Researcher: The target is a CENP-V/GFA domain-containing protein from Alphaproteobacteria.

Target sequence: MRDGEKTFRMTGGCRCGAIRYDVTTAPLFVMACHCTDCQQQTSSAFSLGMPVDKDGFSLTGQPAVMTKTADSGNESRAYRCGTCAVWTHTTTDGSPDMVIVRPSTLDDTRWVKPVAQIYVRSAMPWARLTLPHSYEEEFDDPAEIVETFRSSGILDTIS

Starting minibinder sequence: GYNLSRAEALEIHNRVANKTPRDKRSMEIIYRGVPDPREALRILYIIYRDVMPKESVERLKEVL

Modelled complex:
Amino acid sequence: MRDGEKTFRMTGGCRCGAIRYDVTTAPLFVMACHCTDCQQQTSSAFSLGMPVDKDGFSLTGQPAVMTKTADSGNESRAYRCGTCAVWTHTTTDGSPDMVIVRPSTLDDTRWVKPVAQIYVRSAMPWARLTLPHSYEEEFDDPAEIVETFRSSGILDTIS
Amino acid sequence: GYNLSRAEALEIHNRVANKTPRDKRSMEIIYRGVPDPREALRILYIIYRDVMPKESVERLKEVL
Repeated sequence: MRDGEKTFRMTGGCRCGAIRYDVTTAPLFVMACHCTDCQQQTSSAFSLGMPVDKDGFSLTGQPAVMTKTADSGNESRAYRCGTCAVWTHTTTDGSPDMVIVRPSTLDDTRWVKPVAQIYVRSAMPWARLTLPHSYEEEFDDPAEIVETFRSSGILDTIS
Repeated sequence: GYNLSRAEALEIHNRVANKTPRDKRSMEIIYRGVPDPREALRILYIIYRDVMPKESVERLKEVL
């Protein structure tokens, strides 16, 4: 059975409802990031990121945009509700056809399970996860992460 | 949408994508997790377009 024969749809948004989004293509994967920027931005041990095809992401509302420039010169943009401050997604010049959804902002989070973690070098020790893929800093090639996520059966339980 | 066999998807990859050992390995890995050839090519495109030749990017748009 091909994924294209099955309608895929997830919804999410900020706490107050001013920002809403739909995801209509299967995510590439879910991962955790332990970098100190993510710890500060979430007030938590790590953020969760869910890259999706930009063509499968649609947005209602006007989020505030916080731009950061990496050492490489690539820009990264964090999108937050201007009213309730919830961080819903990120875009980056390094991956222009992706949107990185924060899956903690989905309406249904019970299925959400990371298969990879990055920036483990700055992880809070108690929050280190046991996952198939762990990286001290960034991953180089996401192909193995995609394979692990898509072979896991995680998405079969959503619809 | 447009349906592809695995052999057709490999032929398209070999004609249009960057042919480094990394690209060939990544395609093999993606197909293990994403058996639909059209979806696999789409994922390879969105992950790797920044390192593909411009002509290859345009050719993939014709298939996808």

Modeller: Nothing here is measured in a lab; the structures and the effect of each mutation are all computational predictions.

Researcher: I'm tempted to drop the binder mutation I47F from the panel. Would that mean missing a better binder?

Modeller: Yes, keep it; it is predicted to bind better than the start. In binder helix 3, I47 rests against target L28 and P142. Phenylalanine keeps both and also reaches target F29 and M98, so the larger ring probably fills this hydrophobic patch more fully. The I47F variant becomes the template, the best design so far, on which new mutations are made.

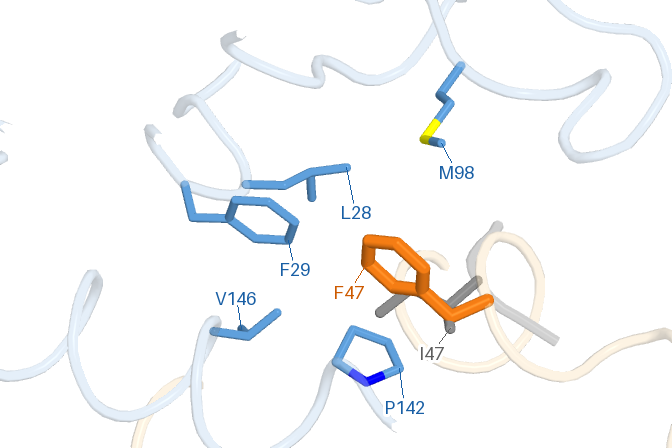
I47F, with the old side chain in gray, the new one in orange, and target L28, F29, M98, P142 and V146 in blue. The close-ups each come from a single predicted structure, whose polar contacts are dashed; the text counts only contacts that most of the models share.

Researcher: Does Y45R leave the template's affinity intact?

Modeller: No, predicted affinity drops. Y45, in binder helix 3, lies against target D97. Arginine might seem a natural partner for that aspartate, but the variant cannot be placed reliably on the target, so the cause of the drop is unclear. Y45 stays.

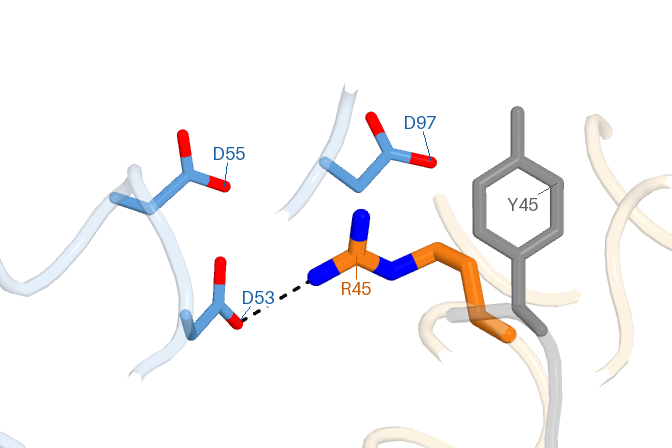
Y45R beside target D53, D55 and D97.

Researcher: Does binding get worse or better with R42D?

Modeller: Much worse, by the prediction. R42, in binder helix 3, forms salt bridges with target D53 and D55. The variant's binding position is uncertain, but an aspartate facing two others would be expected to turn attraction into repulsion. The template keeps R42.

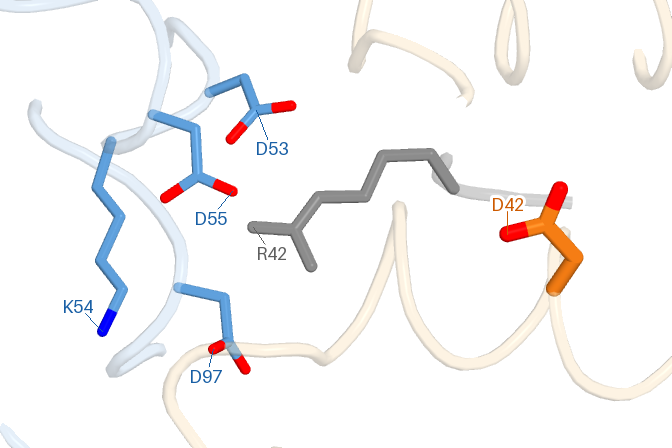
R42D laid onto the earlier design's pose, with target D53, K54, D55 and D97.

Researcher: Compared with the template, does the G33A version have improved binding?

Modeller: Yes, predicted binding improves greatly. G33, in binder helix 2, only grazes target E147, R150 and S151, whereas alanine settles against E147. The added methyl group and alanine's greater preference for helices may both help, even though binder R32 loses its salt bridge to E147. G33A joins I47F in the template.

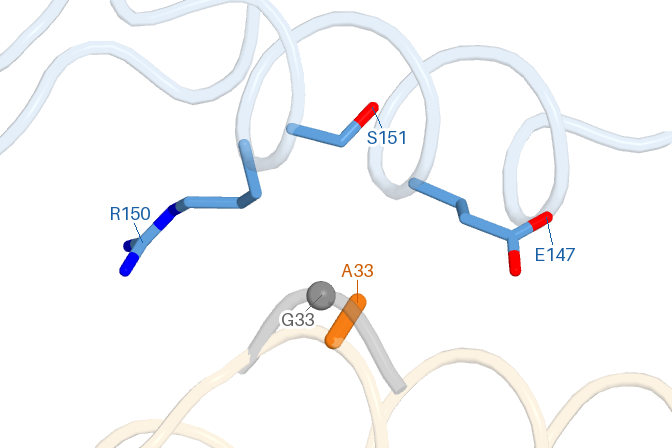
G33A with target E147, R150 and S151.

Researcher: Sort F47L into one of three bins: stronger binder, weaker binder, or no change.

Modeller: Weaker binder, as modelled. Of the ring's target partners, L28, F29, M98 and P142, leucine holds only P142. Like the original isoleucine, it is hydrophobic but apparently too small to span the patch. F47 stays.

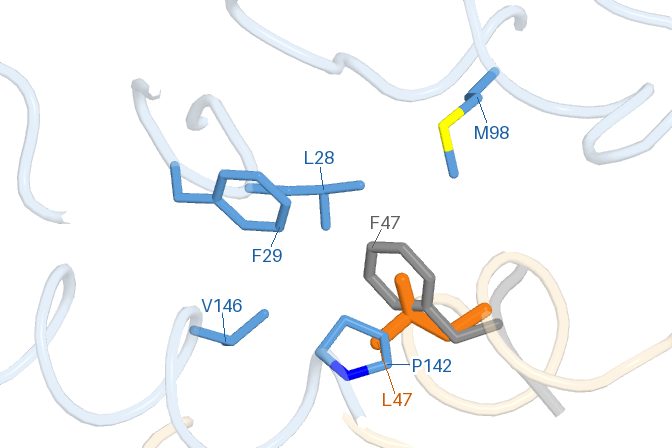
F47L among target L28, F29, M98, P142 and V146.

Researcher: Does S26K lose or gain affinity relative to the template?

Modeller: It loses a great deal of predicted affinity. S26, in binder helix 2, hydrogen-bonds to target D141. Lysine lies against D141 but forms neither that bond nor a salt bridge, despite its opposite charge. The short hydroxyl seems better placed, and S26 remains.

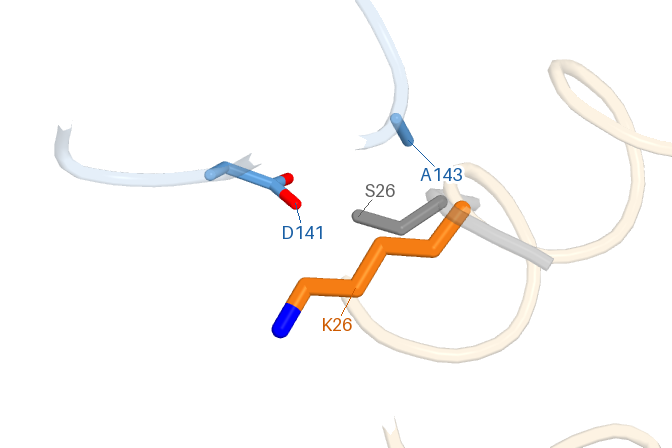
S26K next to target D141 and A143.

Researcher: Would dropping Y48N from the panel mean missing a better binder?

Modeller: No, drop it; computed binding declines. From binder helix 3, Y48 touches target P142 and hydrogen-bonds to target D141 and the backbone of A143. Asparagine makes no lasting contact, probably because it is too short to reach. Y48 is retained.

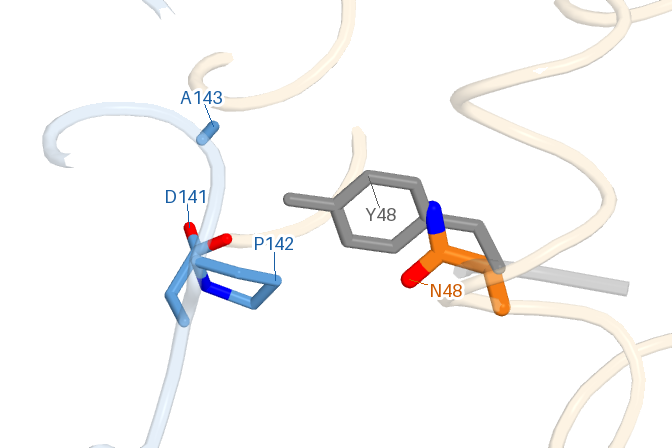
Y48N with target D141, P142 and A143.

Researcher: Is affinity intact after E28R?

Modeller: No, it is predicted to fall. Neither side chain at this position in binder helix 2 engages the target steadily, and binder R32 even regains its salt bridge to target E147. The contacts don't explain this step. The template keeps E28.

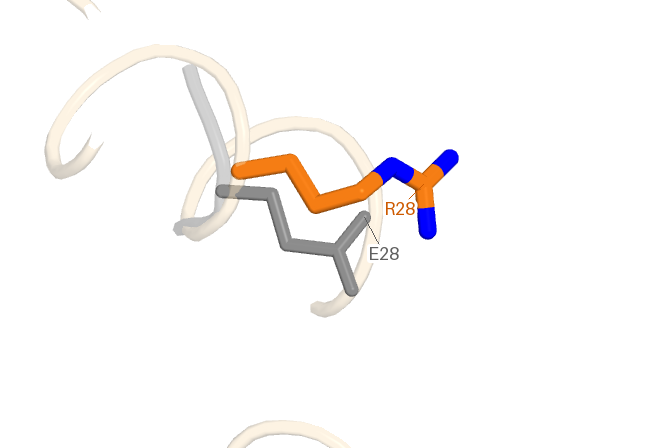
E28R, with no target residue close enough to be drawn.

Researcher: Is binding worse or better with S26P?

Modeller: It is expected to be far worse. The binder loses serine's hydrogen bond to target D141, and proline only brushes target A143. Proline also lacks a backbone amide hydrogen and may disturb helix 2. Serine stays.

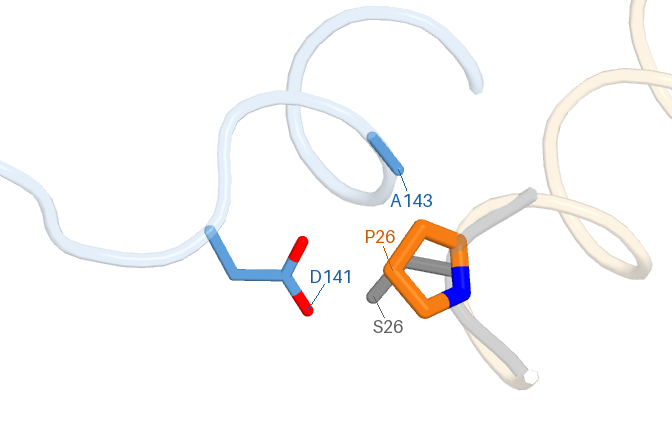
S26P near target D141 and A143.

Researcher: Does E39L improve binding over the template?

Modeller: No, modelled binding declines sharply. E39, in binder helix 3, makes a salt bridge with target R150, while leucine has only glancing contact with target A26, L28 and R150. Binder I46 and Y48 also lose some contacts. Leucine seems to give up a charge pair for very little packing, so E39 stays.

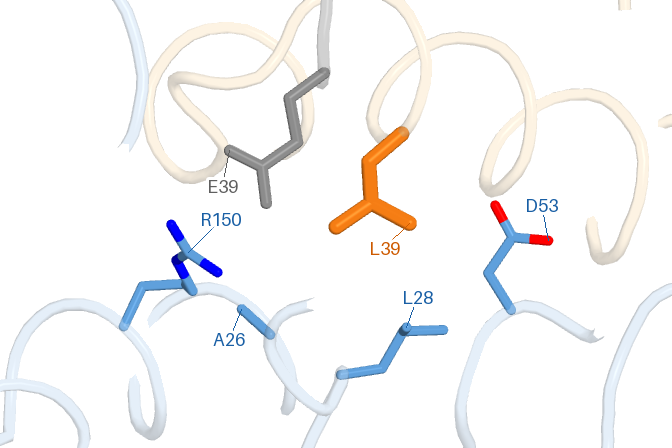
E39L with target A26, L28, D53 and R150.

Researcher: Which bin does F47N go in: stronger, weaker, or no change?

Modeller: Much weaker, according to the prediction. The binder's phenylalanine covers target L28, F29, M98 and P142, and with asparagine no reliable bound arrangement emerges. A small polar amide is presumably a poor match for that nonpolar surface. The template keeps F47.

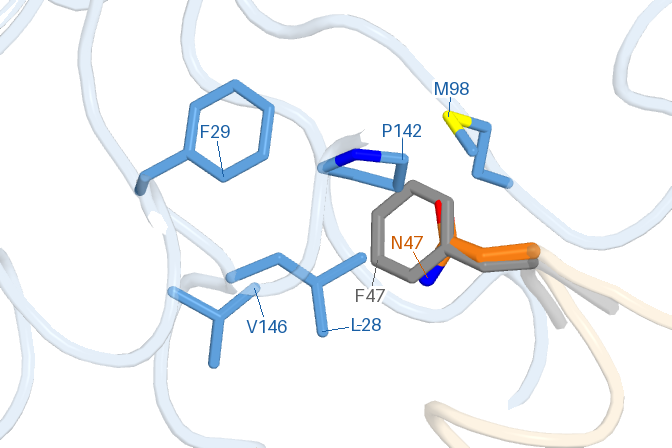
F47N laid onto the earlier design's pose, with target L28, F29, M98, P142 and V146.

Researcher: Does the S26R variant lose or gain affinity against the template?

Modeller: It loses predicted affinity. Arginine trades serine's hydrogen bond for a salt bridge with target D141 and lies against D141 and A143. Elsewhere, binder R42 loses its packing with target D53, and binder I46 with target L28. The salt bridge may explain why the loss is milder than with lysine or proline, but serine still seems to fit best and is kept.

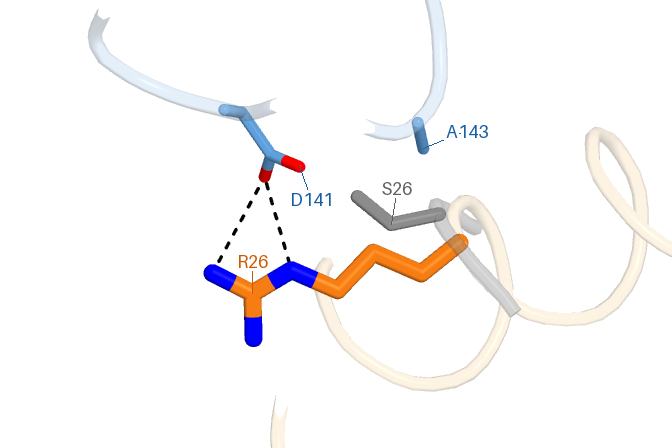
S26R beside target D141 and A143.

Researcher: I'm inclined to leave I43T out. Would I miss a better binder?

Modeller: No, leave it out; predicted binding declines. I43, in binder helix 3, sits against target L28, which threonine hardly reaches. The smaller, more polar side chain probably weakens this hydrophobic contact. I43 stays.

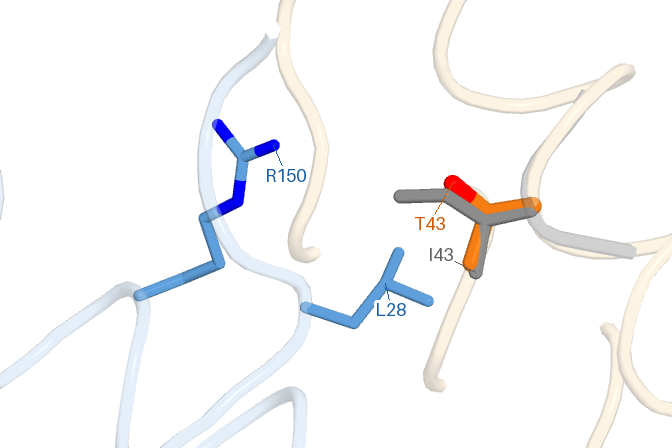
I43T with target L28 and R150.

Researcher: Does D23K leave affinity where it is?

Modeller: No, predicted affinity actually increases, and by a lot. D23, in a binder loop, has no stable target contact, while lysine forms a salt bridge with target D141. Reversing the charge may also relieve repulsion from target D140 and D141. Binder I46 and Y48 each exchange some contacts as well. D23K joins G33A+I47F in the template.

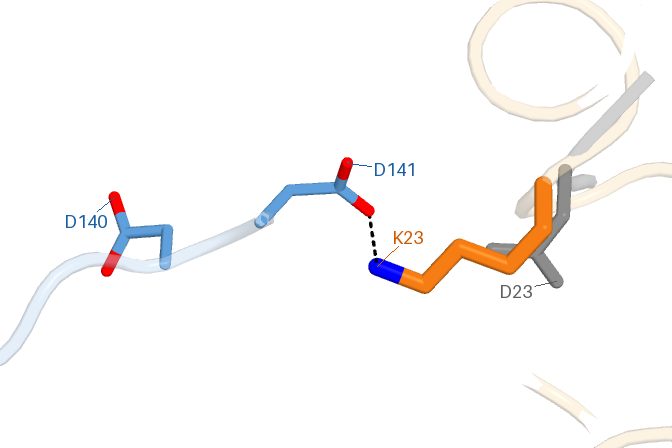
D23K near target D140 and D141.

Researcher: Compared with that template, does V34Q bind better?

Modeller: No, computed binding declines. V34, in the binder loop after helix 2, leans on target R150. Glutamine replaces that packing with a hydrogen bond to the same residue. Such a bond has to compete with water and may be worth less than valine's nonpolar contact. V34 remains.

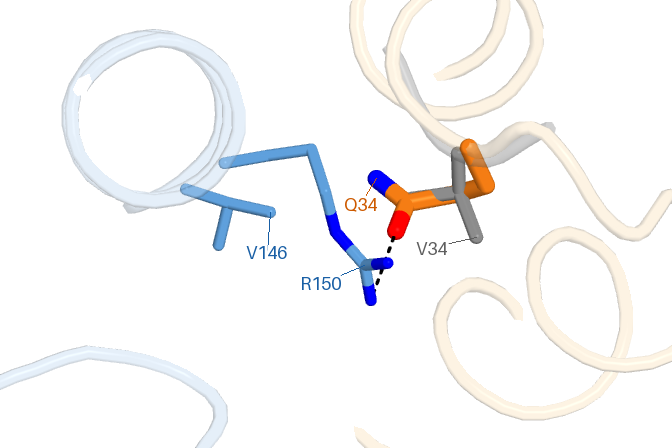
V34Q with target V146 and R150.

Researcher: Sort I46Y: stronger binder, weaker binder, or no change.

Modeller: A far weaker binder, as predicted. I46, in binder helix 3, nestles against target D53, D97 and M98. Tyrosine keeps these partners and adds a hydrogen bond to D53, but binder V34, R42 and F47 lose their packing with target R150, D53 and M98, respectively. The bulky ring may be pushing the surfaces apart. I46 stays.

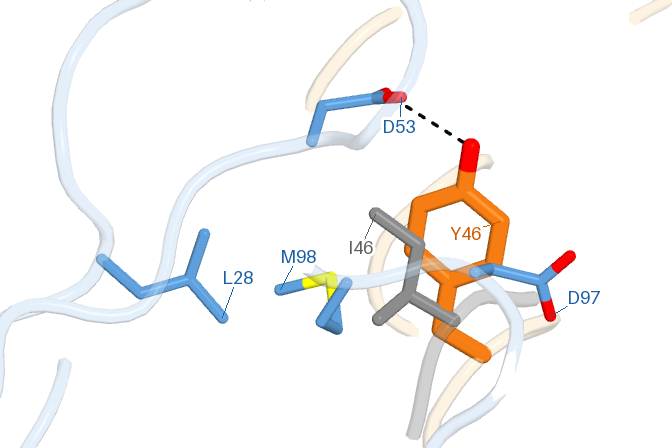
I46Y among target L28, D53, D97 and M98.

Researcher: On the template that now carries D23K, does S26K lose or gain affinity?

Modeller: It again loses much predicted affinity. Lysine rests against target D141 without replacing serine's hydrogen bond, as in the earlier step. Lysine thus helps at binder position 23 and hurts at 26, which suggests that geometry decides whether the charge is useful. S26 is kept.

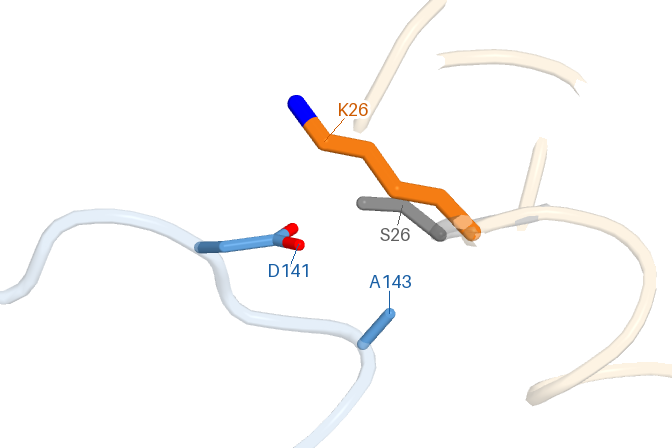
S26K with target D141 and A143.

Researcher: Which design is best overall?

Modeller: D23K+G33A+I47F, which is predicted to bind far better than the start and has a confidently modelled interface.

Final sequence: GYNLSRAEALEIHNRVANKTPRKKRSMEIIYRAVPDPREALRILYIFYRDVMPKESVERLKEVL

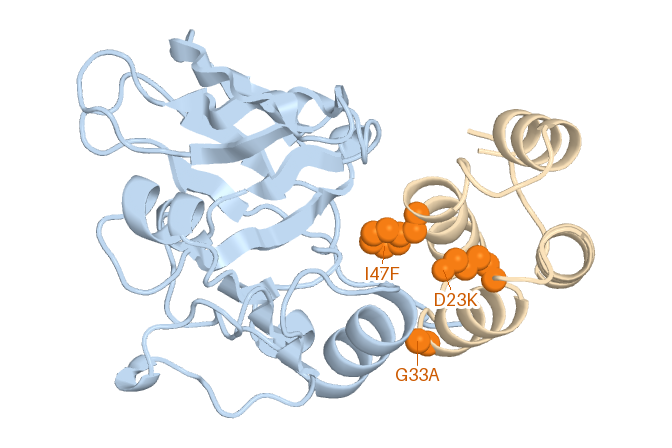
The whole final complex, with the target in pale blue, the binder in pale orange and the side chains of D23K+G33A+I47F as orange spheres.

Researcher: What does this target want from a binder?

Modeller: The predictions favor a well-filled hydrophobic patch with matched charges around it. Binder position 47 does best with an aromatic phenylalanine spanning target L28, F29, M98 and P142, supported by isoleucines at binder positions 43 and 46. Small nonpolar side chains suit binder positions 33 and 34, with alanine against target E147 and valine against target R150.

Target D141 is best met by a salt bridge from binder K23 and hydrogen bonds from the binder's short S26 and long Y48. Binder R42 supplies a positive charge for target D53 and D55, and binder E39 a negative one for target R150.

The predictions disfavor smaller or polar side chains at binder positions 43 and 47, tyrosine at 46, glutamine at 34, asparagine at 48, and lysine, arginine or proline at 26, along with breaking the charge pairs at 39 and 42. Arginine at 28 or 45 also fares worse, for unclear reasons. Even on this acidic surface, added positive charge seems to pay only where it reaches a partner without displacing a useful contact.